Biochemist: The target is the Peptidase M15A C-terminal domain-containing protein.

Target sequence: MSKYFTLPELLHSDVAIRNKIENLPSFEQVENLNLLANTILDKIREKYGSPIRVTSGFRNLAVNAFVKGAKNSQHCVGKAADLQPYRGTVKDLFNCIEGMVKRGELEVGQLIDEYNYSWVHVSLPDYNHHNQILHLR

Starting nanobody sequence: QLQLVESGGGLVQAGGSMRLSCAASGFSNIELNGWHRQAPGKQRELVAKIAFGLTRYDDSVKGRFTISRDNTKNTVYLQMNSLKVEDTAVYYCAAVVATRGKVERYWGQGTQVTVSS

Structural biologist: Every structure and outcome here is a model's prediction, with no binding measurements behind it.

Biochemist: With residues numbered sequentially along each chain, the first trial is E31Y/K49V/L54V in the binder. What happens?

Structural biologist: The combination is predicted to be severely damaging. In the parent, meaning the best design so far, binder Glu31 in CDR1 lies against target Asn34 and hydrogen-bonds to Asn38. In CDR2, Lys49 rests on target Phe27 and Leu54 on target Val30. The variant cannot be placed reliably, so its contacts are unknown and no single swap can be blamed.

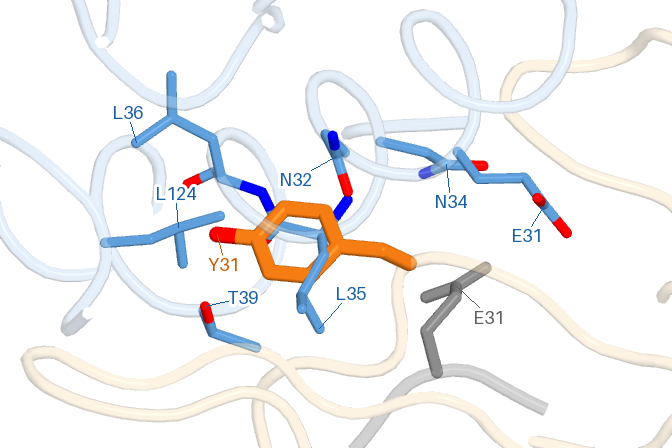
E31Y, overlaid on the parent's pose near target Asn34, Leu35 and Thr39, with the old side chain gray, the new one orange and target residues blue. Each close-up shows one of several predicted models, with close polar atoms joined by dashes; the text follows the consensus of the predictions, so the two can differ.

Biochemist: What about E31F/T99V/R100S?

Structural biologist: Affinity is expected to stay about the same, so the parent stands. Binder Phe31 lies against target Asn34 and Asn38, without the glutamate's hydrogen bond. In CDR3, position 99 remains peripheral, and Ser100 lacks the backbone hydrogen bond from Arg100 to target Glu107. Binder Lys49 gains a salt bridge to target Glu31, so gains and losses may cancel.

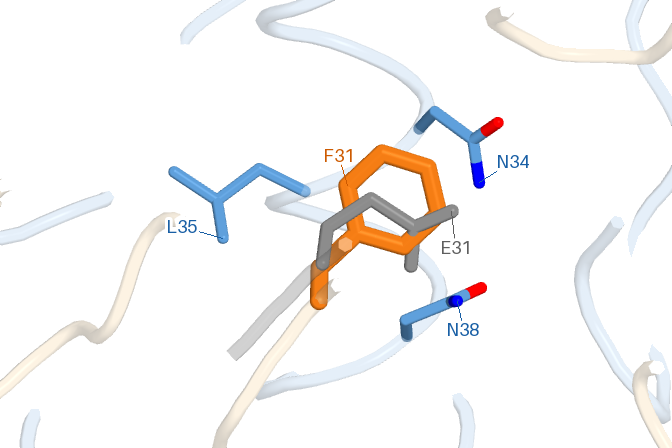
E31F beside target Asn34, Leu35 and Asn38.

Biochemist: How does F52D fare?

Structural biologist: It is expected to reduce affinity sharply. Phe52 in CDR2 nestles among target Met1, Ser2, Leu7, Leu10, Val30, Leu33 and Asn34, and its backbone hydrogen-bonds to that asparagine. With aspartate, no dependable complex emerges. This largely hydrophobic pocket probably offers little to repay stripping water from a carboxylate.

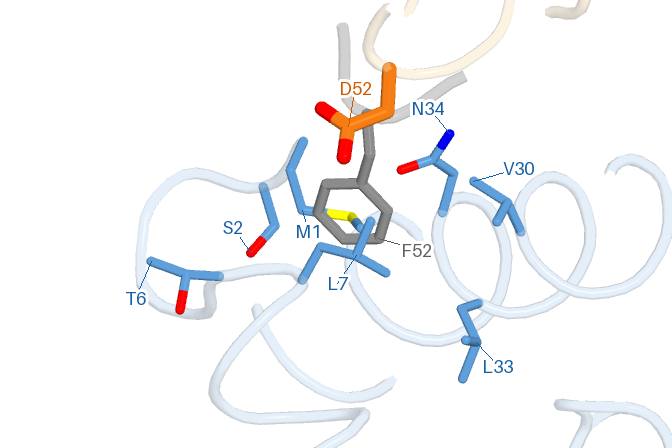
F52D among target Met1, Leu7, Val30, Leu33 and Asn34.

Biochemist: And the opposite charge, F52R?

Structural biologist: That is also predicted to be very damaging. The phenyl ring's snug fit gives way to an uncertain binding position. Arginine has a longer nonpolar stem than aspartate, but the pocket seems to suit neither charge.

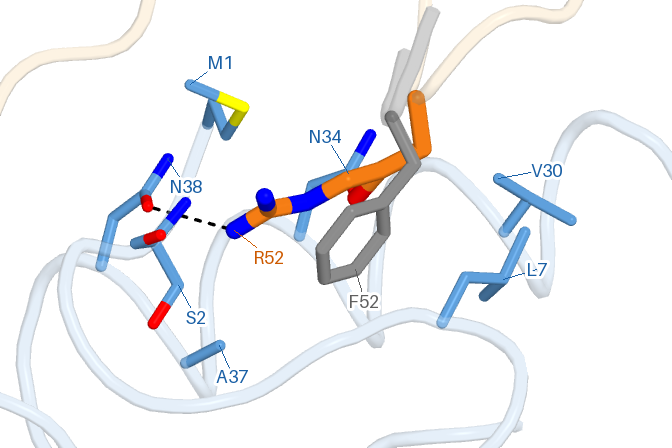
F52R with target Met1, Leu7, Val30 and Asn34.

Biochemist: What does T55V do?

Structural biologist: The swap is predicted to be tolerated, with no real gain, and is not kept. Thr55 in CDR2 only grazes target Phe27, and the similarly shaped valine does likewise. The hydroxyl appears to matter little.

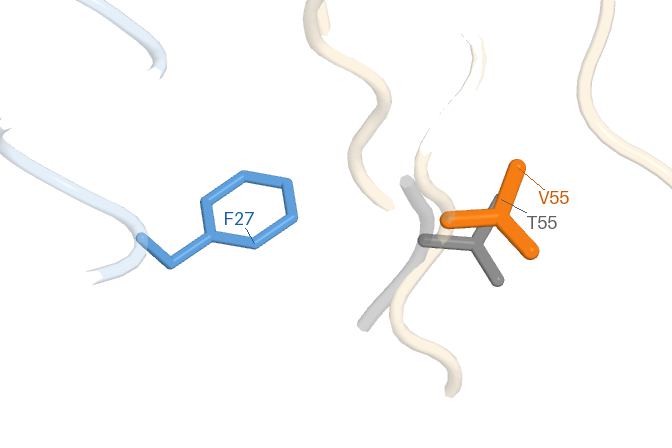
T55V next to target Phe27.

Biochemist: What comes of K49L/F52W/V103D?

Structural biologist: Together they are expected to reduce affinity greatly. The parent has Lys49 on target Phe27, Phe52 in the pocket and Val103 on target Leu35, whereas the variant has no trustworthy placement. Tryptophan might crowd the pocket, and aspartate is a poor partner for leucine, but the trial cannot separate these effects.

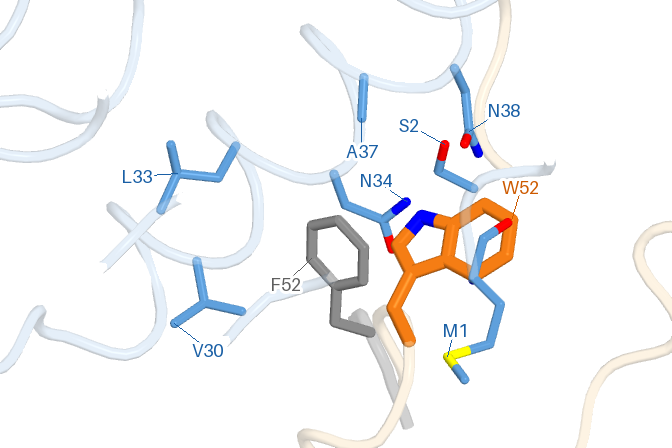
F52W, overlaid on the parent's pose, with target Met1, Val30, Leu33 and Asn34.

Biochemist: How about T55W?

Structural biologist: This one is predicted to be highly damaging. Binder Thr55 merely skims target Phe27, yet with tryptophan the model cannot settle on a complex. So faint a contact does not explain the result. Since valine is tolerated, the added bulk may disturb CDR2.

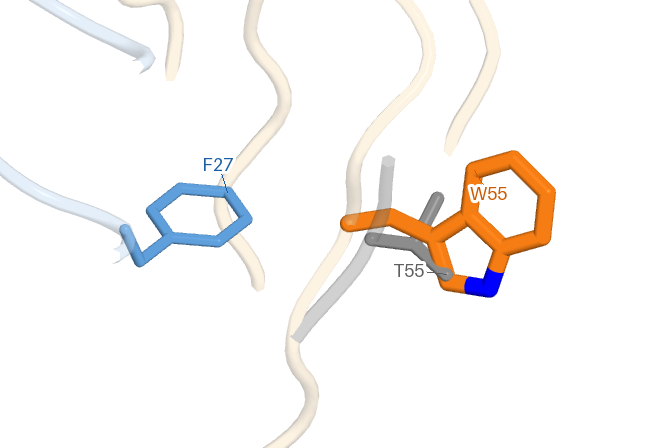
T55W, overlaid on the parent's pose, near target Phe27.

Biochemist: What is the effect of K102I?

Structural biologist: Expected affinity is essentially unchanged, and the parent stays. Lysine and isoleucine at this CDR3 position both just brush target Pro125 and Asp126, so the charge seems dispensable. Binder Glu31 loses its packing against target Asn34 at no evident cost.

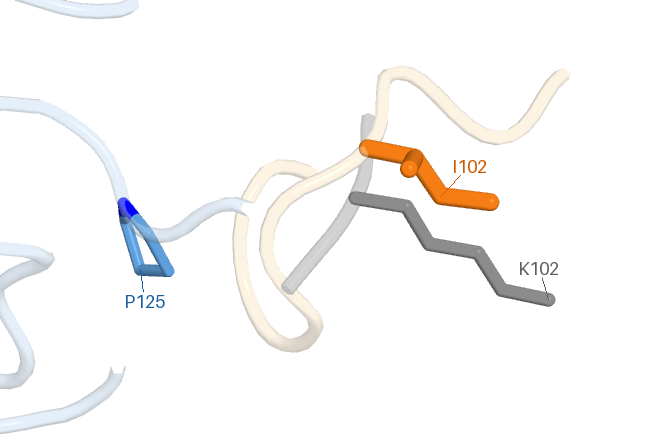
K102I beside target Pro125.

Biochemist: And V96L?

Structural biologist: It is expected to enhance affinity, and this variant becomes the parent. Val96 in CDR3 touches target Leu35, while leucine keeps that contact and also reaches target Glu31. Binder Lys49 gains a salt bridge to the same glutamate, although the binder's own Glu31 stops packing against target Asn34. The extra carbon plausibly fills a gap along the target helix.

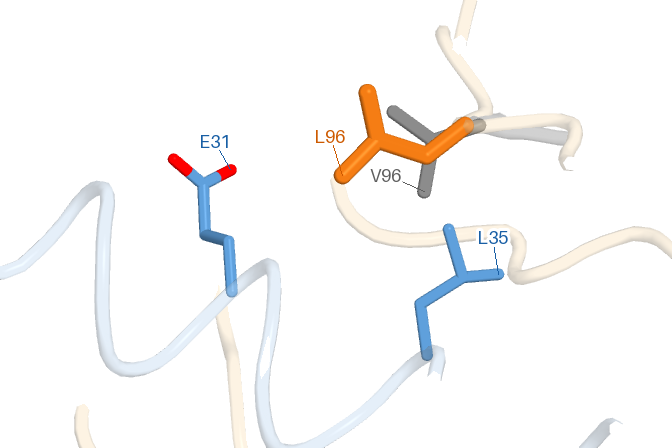
V96L with target Glu31 and Leu35.

Biochemist: On that parent, what does I50M/F52N/L54M do?

Structural biologist: The set is predicted to be strongly damaging. Binder Asn52 hydrogen-bonds to the backbone of target Met1 and touches Met1 and Leu7, but lacks the ring's contacts with Leu10, Val30, Leu33 and Asn34. Binder Leu54 leans on target Leu7 in this parent, whereas Met54 meets target Phe27 and Val30. Position 50 stays marginal, and framework Asn71 loses its hydrogen bond to target Met1. An underfilled pocket is a likely cause, though it is not isolated here.

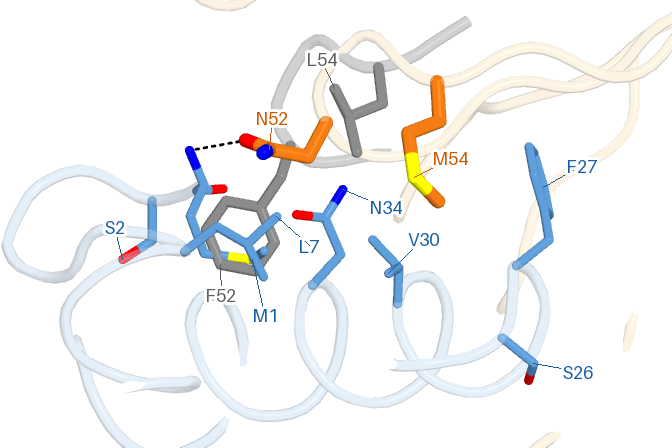
F52N/L54M with target Met1, Leu7, Phe27, Val30 and Asn34.

Biochemist: How does A98V compare with the parent?

Structural biologist: It is predicted to be neutral and is not carried forward. Ala98 in CDR3 contacts target Leu35, and valine adds Thr39 and Pro125. However, binder Leu96 loses touch with target Glu31, and the backbone hydrogen bonds from binder Arg100 and Gly101 to target Glu107 and Asp126 disappear. The loop seems to trade one set of contacts for another.

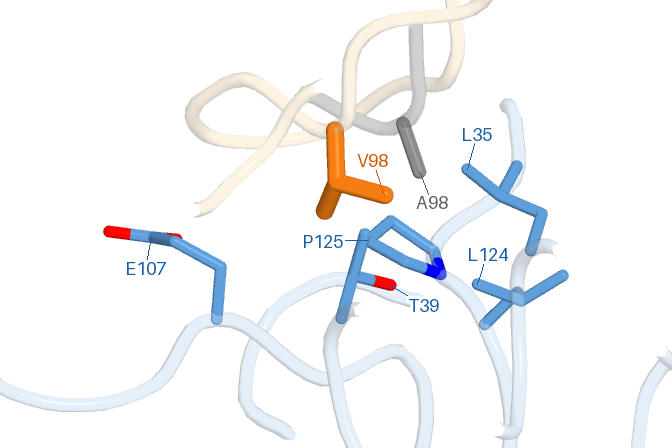
A98V among target Leu35, Thr39, Glu107 and Pro125.

Biochemist: What happens with F52L?

Structural biologist: Leucine is expected to reduce affinity, though less drastically than the charged replacements. It still meets target Leu7, Leu33 and Asn34, but loses Ser2, Leu10, Val30 and the backbone hydrogen bond to Asn34. Elsewhere, CDR1 gains hydrogen bonds to target Glu107 and Asn34, while CDR3 loses those to Glu107 and Asp126. Hydrophobicity alone seems insufficient without the ring's size and shape.

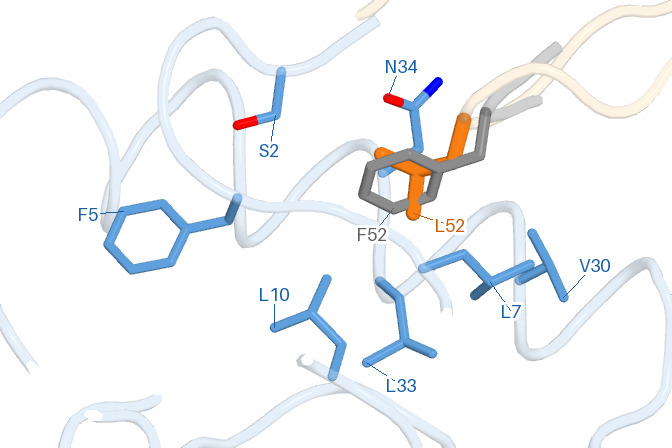
F52L among target Leu7, Leu10, Val30, Leu33 and Asn34.

Biochemist: And F52V/R100S/K102S?

Structural biologist: These swaps are predicted to be very damaging. No reliable arrangement replaces the parent's, where Phe52 fills the pocket, Arg100 bonds to target Glu107 and Lys102 sits at the edge. Since R100S and a different swap at 102 appear in tolerated variants, the small valine is the main suspect.

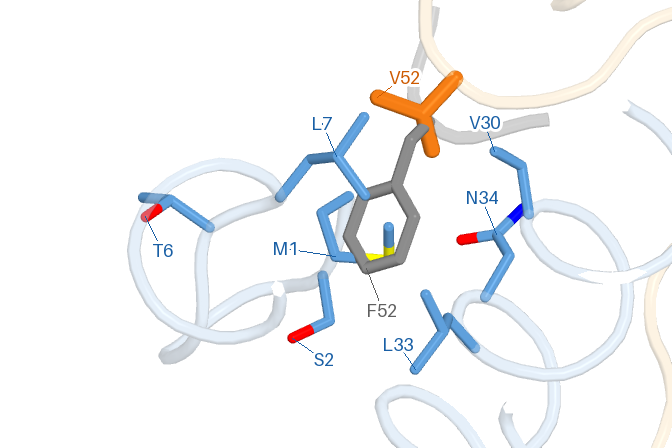
F52V with target Leu7, Val30, Leu33 and Asn34.

Biochemist: What about I30V/L96V/V97L?

Structural biologist: That trio is expected to reduce affinity. Back as valine, binder residue 96 loses target Glu31 and only grazes Leu35. Binder Val30 and Leu97 make glancing contacts, where their predecessors also do little. Binder Ala98 gains target Leu124, but the Lys49 salt bridge and Arg100 hydrogen bond vanish. Undoing V96L probably contributes, given its effect alone, though the other swaps may too.

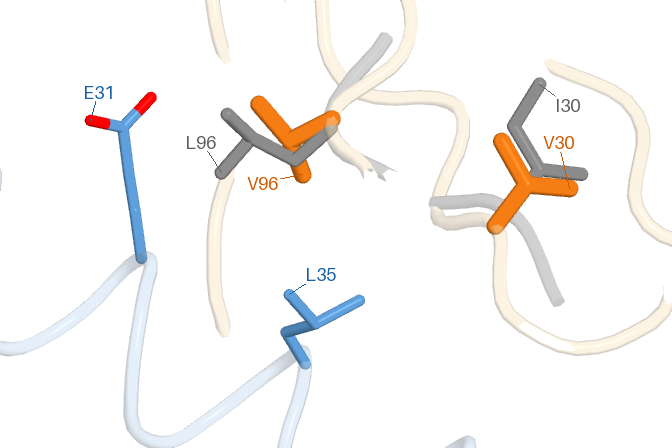
I30V/L96V with target Glu31 and Leu35.

Biochemist: How does F52D/R56E/K102S turn out?

Structural biologist: It is predicted to be severely damaging. In the parent, Phe52 occupies the pocket, Arg56 lies against target Phe27 and Lys102 hardly engages. The variant's position on the target is unresolved. F52D alone is similarly harmful in the starting design, so this says little about the other swaps.

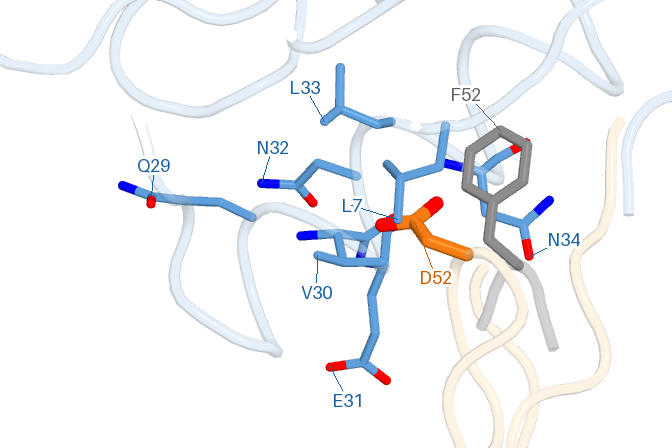
F52D, overlaid on the parent's pose, near target Leu7, Val30, Leu33 and Asn34.

Biochemist: What does I30H do?

Structural biologist: Histidine there is expected to reduce affinity steeply. Ile30 in CDR1 scarcely reaches target Thr39, yet the variant yields no credible complex, which direct contacts do not explain. Isoleucine may support the loop's shape in a way that a polar ring cannot.

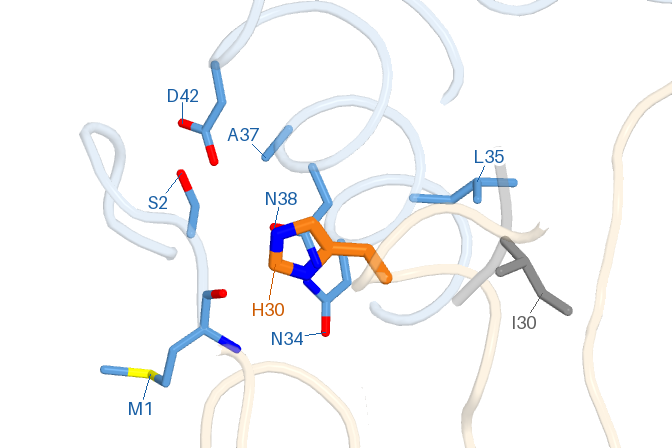
I30H, overlaid on the parent's pose, near target Asn34, Leu35, Asn38 and Asp42.

Biochemist: And L54W?

Structural biologist: Tryptophan is predicted to be tolerated without benefit, so the parent keeps leucine. Binder Leu54 touches target Leu7, and the larger ring also spreads over Pro25, Phe27 and Val30. There appears to be room at the pocket's rim, but covering more surface need not improve a design.

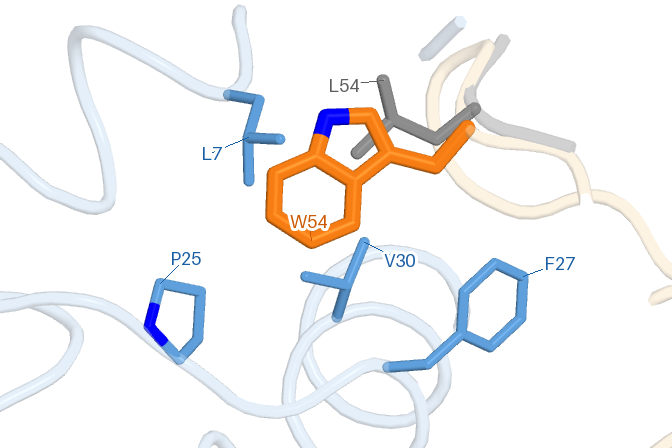
L54W with target Leu7, Pro25, Phe27 and Val30.

Biochemist: What comes of E31F/R100P/K102G?

Structural biologist: The combination is predicted to be advantageous and becomes the parent. Binder residue 31 exchanges a hydrogen bond to target Asn38 for packing against Asn34 and Leu35. Pro100 rests on target His130, replacing Arg100's backbone bond to target Glu107, while Gly102 stays peripheral. Binder Lys49 adds packing against target Glu31, Ala98 loses target Leu35, and Gly101 loses its backbone bond to target Asp126. Proline and glycine may reshape CDR3 while the ring covers nonpolar surface. No swap can take the credit alone, particularly as E31F also appears in a neutral combination.

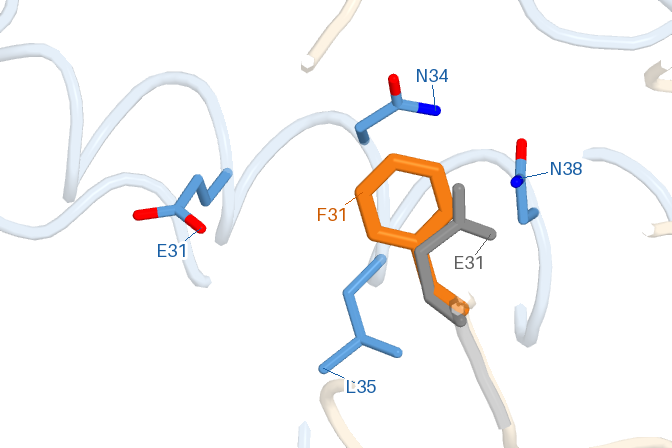
E31F beside target Glu31, Asn34, Leu35 and Asn38.

Biochemist: Which design is best overall?

Structural biologist: The one carrying E31F/V96L/R100P/K102G, which together are expected to enhance affinity greatly over the start. Its interface is modelled with confidence.

Final sequence: QLQLVESGGGLVQAGGSMRLSCAASGFSNIFLNGWHRQAPGKQRELVAKIAFGLTRYDDSVKGRFTISRDNTKNTVYLQMNSLKVEDTAVYYCAALVATPGGVERYWGQGTQVTVSS

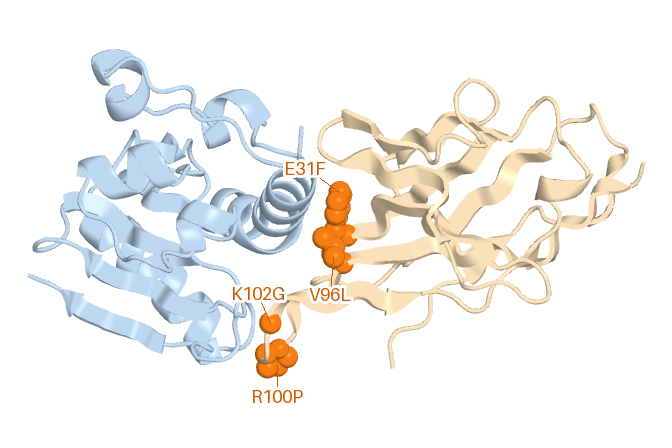
The whole final complex, with the target pale blue, the binder pale orange and side chains that differ from the start as orange spheres.

Biochemist: So what does this target want from a binder?

Structural biologist: Above all, the predictions favor phenylalanine at binder position 52, in the pocket lined by target Leu7, Leu10, Val30 and Leu33. They also favor nonpolar cover for target Leu35, from leucine rather than valine at 96, accompanied in the best design by Phe31 and Val103.

Around that core, binder Lys49, Ala51 and Arg56 lie against target Phe27, and binder Asn33, Lys49 and Arg105 give target Glu31 hydrogen-bonding or positively charged partners. Binder Ser28 and Asn29 bond to target Lys43, while Pro100 and the Gly101 backbone meet target His130 and Tyr127. These supporting contacts are modelled, but their individual worth is not established.

The predictions argue against charged or smaller residues at binder position 52, tryptophan at 55 and histidine at 30, the latter two even though those positions hardly touch the target. Extra bulk at 54 or 98 is accommodated, but brings no expected gain in affinity.